# Designing a nanobody against an Sm domain-containing protein

The target was an Sm domain-containing protein from Debaryomycetaceae.

Target sequence: MTGLSPESLISAQMHVTITDCRNFDGILTAIDPFGNLLLSETYEISKDKFDDSKVHQRKIGLVSIPRSTIKSIKVDKRTHERIFKS

Starting nanobody, numbered sequentially rather than by an antibody scheme: QVQLQESGGGLVQPGGSLRLSCAASGFTSVFDIVGWFRQAPGKEREFVAASPRNVEASNYADSVKGRFTISTDNAKNTVYLQMNSLNSGDTAVYYCAAMPFSRRGYRTPEAYDYWGQGTQVTVSS

In silico complex, binder last:
């Protein structure tokens, strides 16, 4: 009923920033035995070099993000509540 | 294996602020939980705050909500607890702790496998 678990995060939309500052929006589908994240329906998100108001999206599909490269993960309000539902 | 070391405790006046640091290494997952607990003399350890290591999501005890903020500096492998509007009820030894995200009970000290040695926070005039 309470606490954090891997199941509470599966199927969550995630915005993942990696160490080279690239950003990915995708759905957490699995965590492999080494802790790497498998995202589906994933887009790479980048800002235009000359116009900060423009965002470029490139569909990547299925991607494995190495655990060691992850700087931060953002989740939506529903996922936040699901993680901490006690 | 996870290693944790707290710092930043001290003496502070009521209404003051203090930032605690937890140097943390050896995690095997970006979702592993860092928790902050505190223990006043003669009392049981009580939950203060928790967050997955690299996820921008956090949970707080009601007694500190709105006054305390947990945050992370991944470049320094450090988790912080910013404590604002301190009062005498916040006087305690503060501990950071870690548990795997596959375990339930992030508010329960017994769920945490790794603990720092603690840092004293004293709020007095």
């Amino acid at each position: 009923m309470t606490g954090l678990s891997p199941e509470s995060l599966i199927s969550a939309q995630m915005h993942v920033t990696i160490t080279d500052c690239r950003n990915f929006d995708g759905i957490l589908t699995a965590i492999d035995p080494f802790g790497n994240l498998l995202l589906s329906e994933t887009y790479e998100i980048s800002k235009d070099k000359f116009d900060d108001s423009k965002v470029h999206q490139r569909k990547i599909g299925l991607v494995s993000i190495p655990r060691s490269t992850i700087k931060s993960i953002k989740v939506d309000k529903r996922t936040h509540e699901r993680i901490f539902k006690s | 294996q996870v290693q944790l070391q707290e710092s930043g405790g001290g003496l502070v006046q009521p209404g003051g602020s203090l930032r605690l640091s937890c140097a943390a290494s050896g995690f095997t997952s970006v979702f592993d939980i860092v928790g902050w607990f505190r223990q006043a003399p003669g009392k049981e350890r009580e939950f203060v705050a928790a967050s997955p290591r690299n996820v921008e999501a956090s949970n707080y005890a009601d007694s500190v909500k709105g006054r305390f903020t947990i945050s992370t500096d991944n470049a320094k492998n450090t988790v912080y607890l910013q404590m604002n509007s301190l009062n005498s009820g916040d006087t305690a030894v503060y501990y950071c702790a870690a548990m795997p995200f596959s375990r339930r009970g992030y508010r329960t000290p017994e769920a945490y496998d790794y603990w720092g040695q603690g840092t004293q926070v004293t709020v007095s005039s």

All structures and binding outcomes here are computed predictions, not experimental measurements.

## CDR2 and the neighbouring loops

The first variant carried A57I in CDR2, where alanine lay against the target's His80 and Phe84. It was predicted to be severely damaging. Isoleucine also reached target Val75 and Ile83, but the binder's Val30 and Asn54 lost contacts elsewhere. The larger side chain probably shifted the nanobody out of its fit.

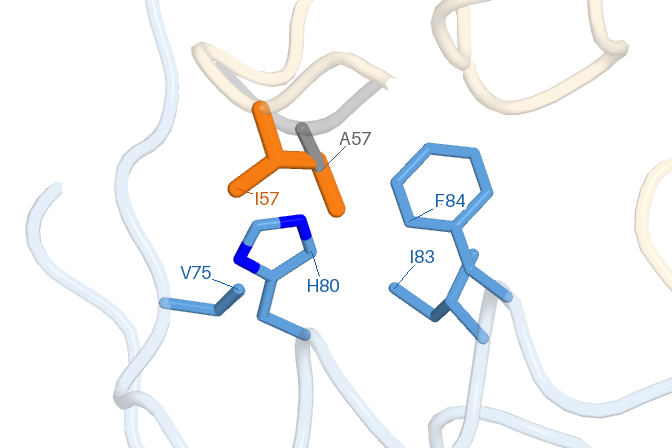
A57I beside target Val75, His80, Ile83 and Phe84, with the old side chain gray, the new one orange and target residues blue. Throughout, dashed lines are the polar contacts of just the one model drawn; only those that persist from model to model count as bonds in the text.

G105L replaced a CDR3 glycine that only grazed target Thr2 and Gly3. The mutation was predicted to be tolerated, but the starting design remained the running best. Leucine merely brushed Thr2, apparently finding little surface to bury.

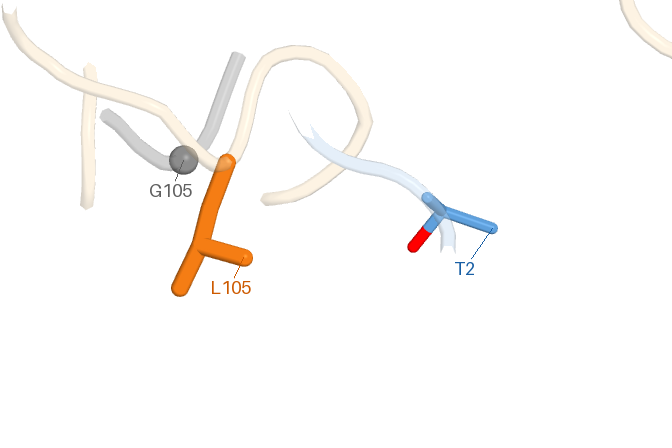
G105L near target Thr2.

V30K and V55Y together replaced valines resting on target Ile70 and on Ile73 and Val75, respectively. Predicted affinity was much lower, and the nanobody could not be placed reliably. Either a charge or a bulky ring could have disturbed these hydrophobic contacts.

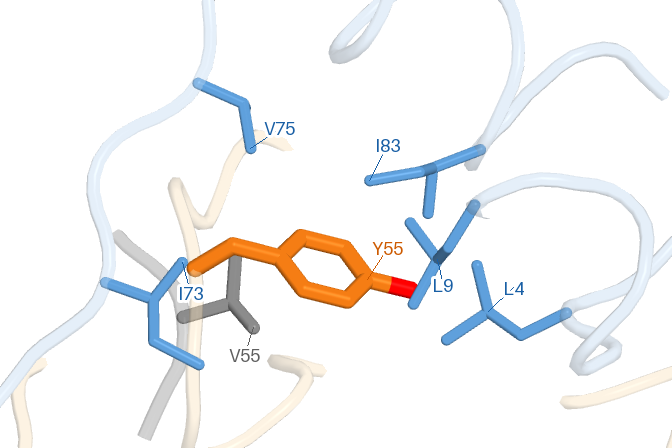
V55Y, laid onto the earlier design's pose, with target Leu4, Leu9, Ile73, Val75 and Ile83.

V55I added a single carbon to the valine touching target Ile73 and Val75. This was predicted to be advantageous, and the variant became the running best. Isoleucine kept both partners and reached Ile83, probably filling the hydrophobic patch more completely. Some CDR1 and Asn54 contacts rearranged, and binder Ser102 gained a backbone hydrogen bond with target Leu4.

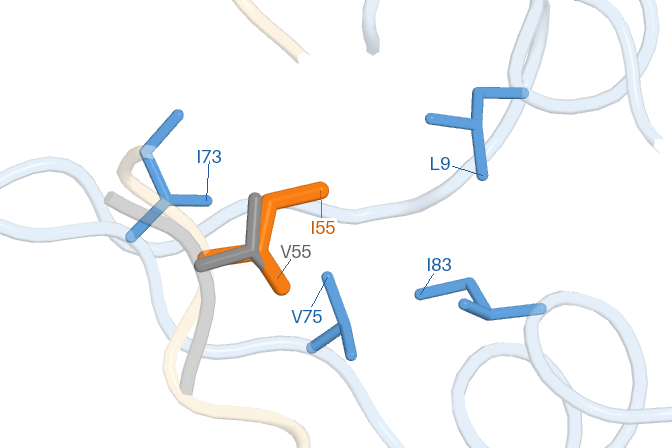
V55I among target Leu9, Ile73, Val75 and Ile83.

## Contacts with the target's two ends and Arg67

The next variant combined F27L, S51M, N54S and R104K. The backbone of Phe27 had bonded to target Arg67, Ser51 had skimmed Phe84, Asn54 had met Ile70 and Ile73, and Arg104 had lain across Met1, Thr2, Gly3 and Ser86. Predicted affinity fell. Leu27 lost the bond, Met51 added nothing, Ser54 kept only the backbone bond with Ile73, and Lys104 held only Thr2. These losses may have added up, but no single mutation could be blamed.

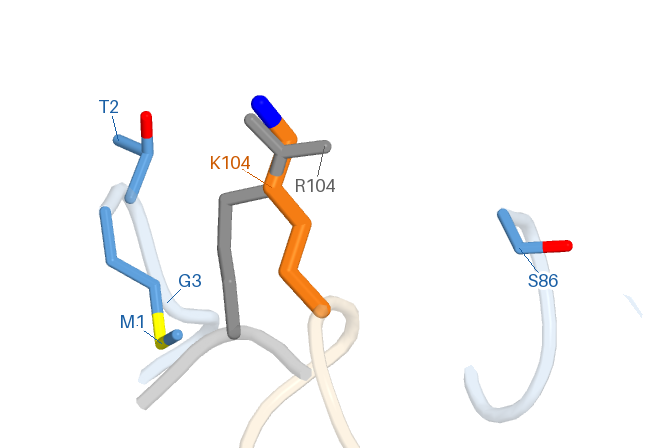
R104K with target Met1, Thr2, Gly3 and Ser86.

R104K was then paired with F101Y, at a phenylalanine touching target Leu4, Ser5, Pro6, Leu9 and Ile83. The pair was predicted to be highly damaging. Tyr101 hydrogen-bonded to Ser8 but left Ile83, while Lys104 made no lasting contact. The new polar bond apparently could not repay the lost packing.

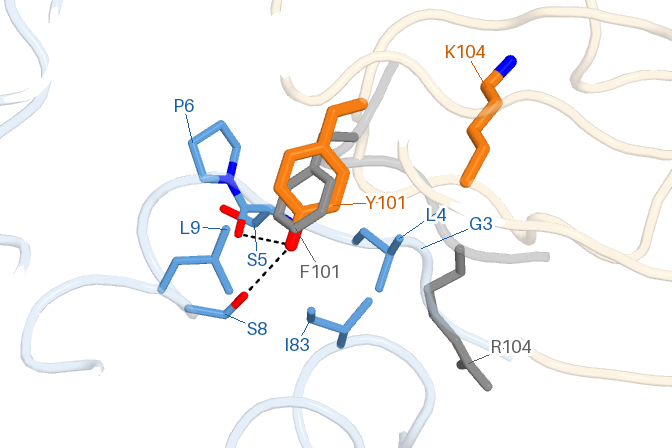
F101Y and R104K with target Gly3, Leu4, Ser5, Pro6, Ser8, Leu9 and Ile83.

S29T and P52Y altered a serine at the fringe of target Arg67 and a proline seated against Ile83 and Phe84. Predicted affinity dropped sharply, and no dependable binding arrangement emerged. Crowding by tyrosine was a plausible cause, although it was not tested alone.

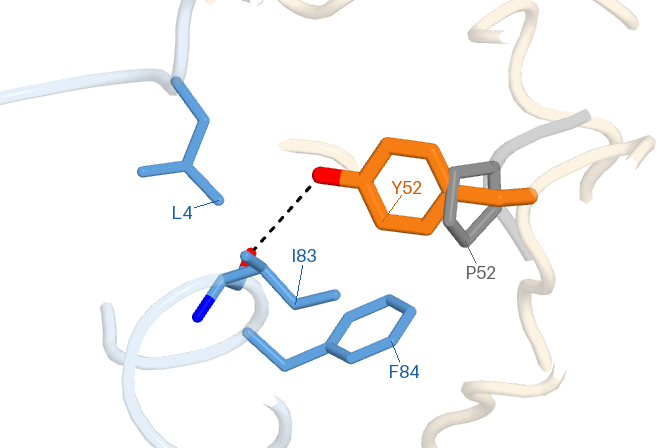
P52Y with target Leu4, Ile83 and Phe84.

S29Q changed the same serine, while R103G removed an arginine in slight contact with target Gly3 and Leu4. Predicted affinity was higher, so both mutations entered the running best. Neither new residue made substantial contact, although binder Val30 now reached target Leu37. Glycine may have eased the turn of CDR3, but the contacts did not clearly explain the gain.

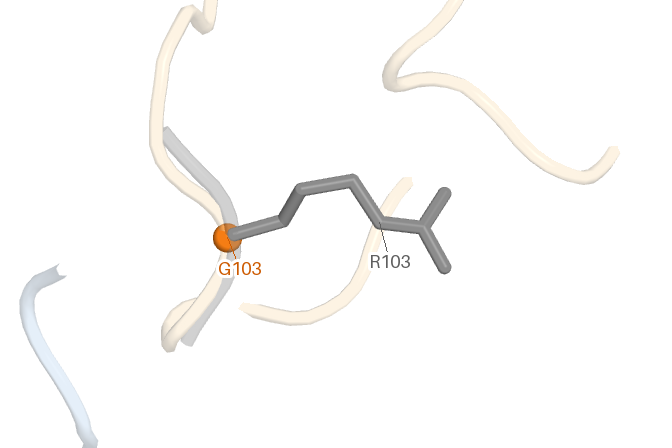
R103G, with no target residue close enough to be drawn.

Q29N, N59D, R104Y and Y106R came next. Gln29 had skimmed target Arg67, Asn59 and Tyr106 had flanked Phe84, with Tyr106 also bonding to its backbone, and Arg104 had touched Thr2 and Gly3. The set was predicted to be strongly damaging. The Phe84 contacts survived, but Tyr104 touched the target only lightly, binder Val30 left Leu37, and binder Ser58 lost its bond to His80. Placing a charged aspartate against an aromatic ring may have contributed.

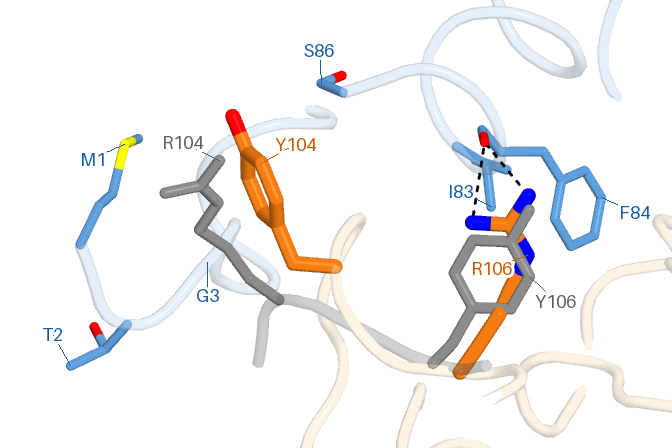
R104Y and Y106R with target Met1, Thr2, Gly3, Ile83, Phe84 and Ser86.

## The hydrophobic surface around Ile83

P52L replaced the proline against target Ile83 and Phe84, and G105R replaced a glycine with no persistent contact. Predicted affinity was lower. Leu52 kept both partners, Arg105 found none, and binder Arg104 lost Thr2. Leucine may have been too large, though the contacts left the cause unclear.

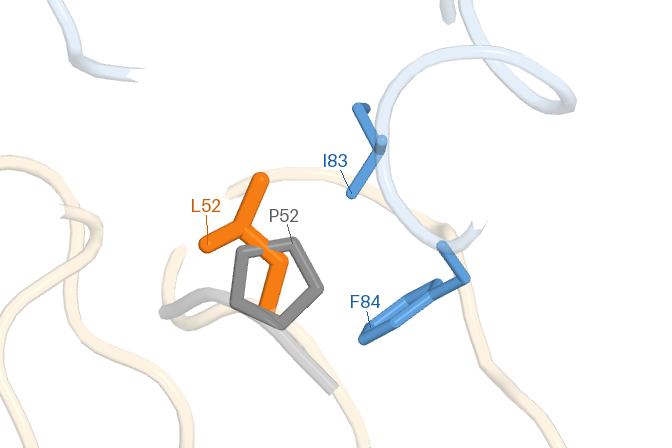
P52L against target Ile83 and Phe84.

I55V restored the original valine where isoleucine touched target Ile73, Val75 and Ile83. The reversal was predicted to be damaging. The Ile83 contact disappeared, as did the bond between binder Ser102 and target Leu4. This mirrored V55I and supported the inference that the extra carbon filled useful space.

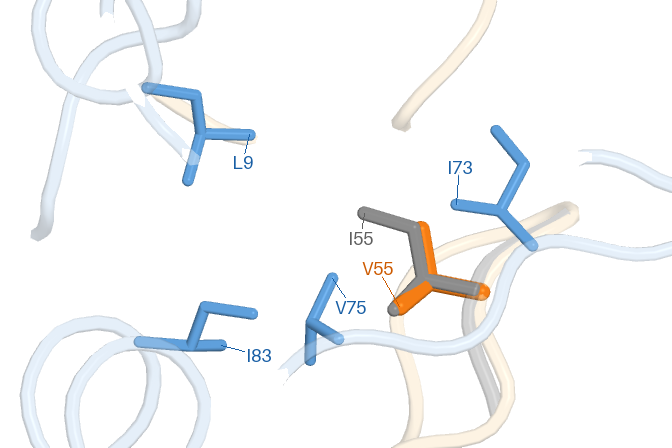
I55V among target Leu9, Ile73, Val75 and Ile83.

F101L removed the ring that spanned target Leu4, Ser5, Pro6, Leu9 and Ile83. Predicted affinity was essentially unchanged, and the running best stood. Leucine retained only Pro6 and Leu9, suggesting that a smaller hydrophobic side chain sufficed. Binder Arg53 also came near the similarly charged target Arg67.

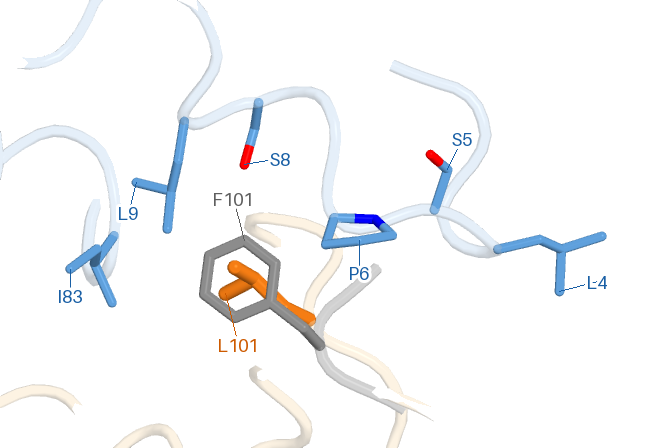
F101L with target Leu4, Ser5, Pro6, Ser8, Leu9 and Ile83.

## CDR1 and CDR3

V30T changed the valine against target Gly35, Leu37 and Arg67, and S102H changed the serine that touched Ser5 and bonded to Leu4 through its backbone. The pair was predicted to be tolerated but was not kept. Thr30 gave up Leu37 and hydrogen-bonded to the Gly35 backbone, while His102 lost the Leu4 bond. Gains and losses may have cancelled.

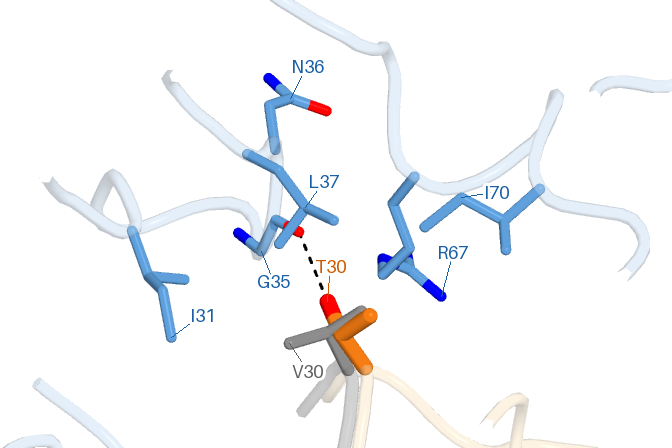
V30T with target Ile31, Gly35, Asn36, Leu37, Arg67 and Ile70.

Another variant joined F27M, P52V, R104S and Y106R. The old residues had, respectively, grazed target Arg67, rested on Ile83 and Phe84, touched Thr2 and Gly3, and held Phe84. Predicted affinity hardly moved, leaving the running best in place. Met27 stayed peripheral and the compact Val52 preserved proline's contacts. Ser104 met Ser86, while Arg106 stayed against Phe84 and bonded to the backbones of Ile83 and Ser86. CDR3 seemed able to trade contacts at the target's N-terminus for others at its C-terminus.

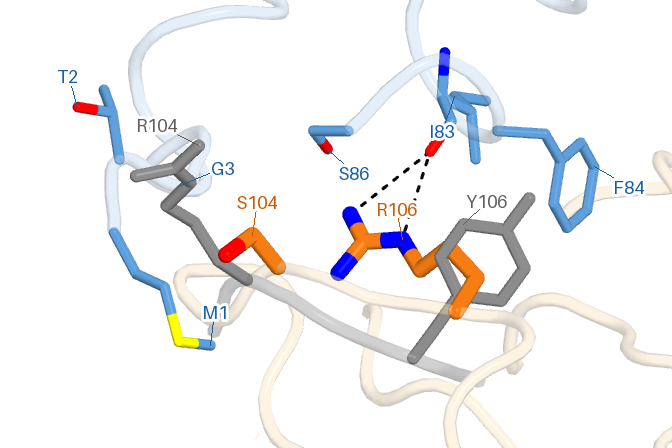
Y106R and R104S with target Met1, Thr2, Gly3, Ile83, Phe84 and Ser86.

Q29L and S102G replaced the glutamine near target Arg67 and the serine engaging Leu4 and Ser5. Together they were predicted to be damaging. Leu29 remained marginal, Gly102 kept the Leu4 bond but lost Ser5, and binder Val30 left Leu37. A glycine next to Gly103 may have made the loop too flexible.

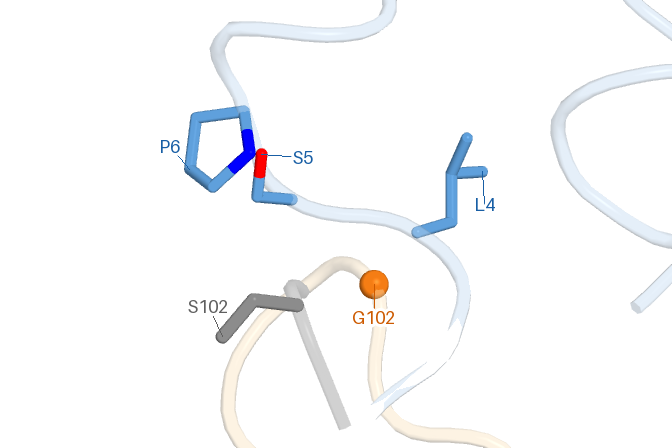
S102G beside target Leu4, Ser5 and Pro6.

Q29G, F101L, S102T and Y106N were introduced together. Gln29 had brushed target Arg67, Phe101 and Ser102 had covered the N-terminal segment, with Phe101 also reaching Ile83, and Tyr106 had held Phe84. The combination was predicted to be advantageous and became the running best. The Gly29 backbone bonded to Arg67, Leu101 sat against Leu9 and Ile83, Thr102 made only light contact, and Asn106 bonded to the Ile83 backbone. Since F101L alone had been neutral, the gain probably required one or more of the other mutations.

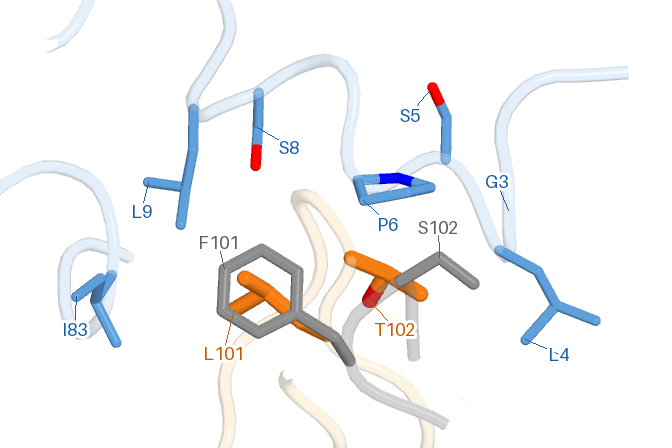
F101L and S102T with target Gly3, Leu4, Ser5, Pro6, Ser8, Leu9 and Ile83.

## What the target wants from a binder

That variant was the best overall, with a confidently modelled interface and much higher predicted affinity than the starting nanobody. It differed from the start by S29G, V55I, F101L, S102T, R103G and Y106N.

Final sequence: QVQLQESGGGLVQPGGSLRLSCAASGFTGVFDIVGWFRQAPGKEREFVAASPRNIEASNYADSVKGRFTISTDNAKNTVYLQMNSLNSGDTAVYYCAAMPLTGRGNRTPEAYDYWGQGTQVTVSS

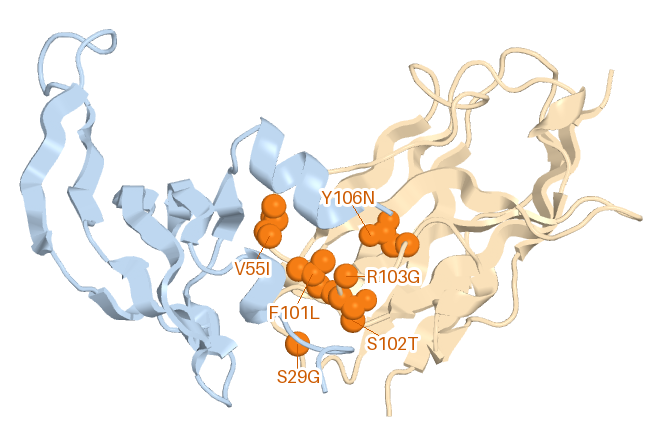
The whole final complex, with the target pale blue, the binder pale orange and the side chains that differ from the start as orange spheres.

The predictions favored closely fitted hydrophobic side chains. Binder Phe31, never mutated, covered target Leu9, Met14, Ile31, Leu37 and Ile73. Position 55 preferred isoleucine to valine against Ile73, Val75 and Ile83, and position 101 accepted phenylalanine or leucine against Leu9. Compact residues suited the rest: valine or threonine at 30, proline or valine at 52, and alanine at 57.

Hydrogen bonds involving the backbone framed this core. Binder residues 54 and 56 paired with target Ile73, residues 28 and 29 held Arg67, and Ser58 held His80. In CDR3, Gly103 and Asn106 engaged Ser86 and Ile83, although neither mutation was tested alone.

The clearest things to avoid were extra bulk at 57 and a shorter side chain at 55. Variants with large residues at 52, lysine at 30 with tyrosine at 55, tyrosine at 101 or lysine at 104 also had lower predicted affinity, but each carried more than one mutation. Overall, the predictions favored side chains that filled the available space without displacing their neighbours.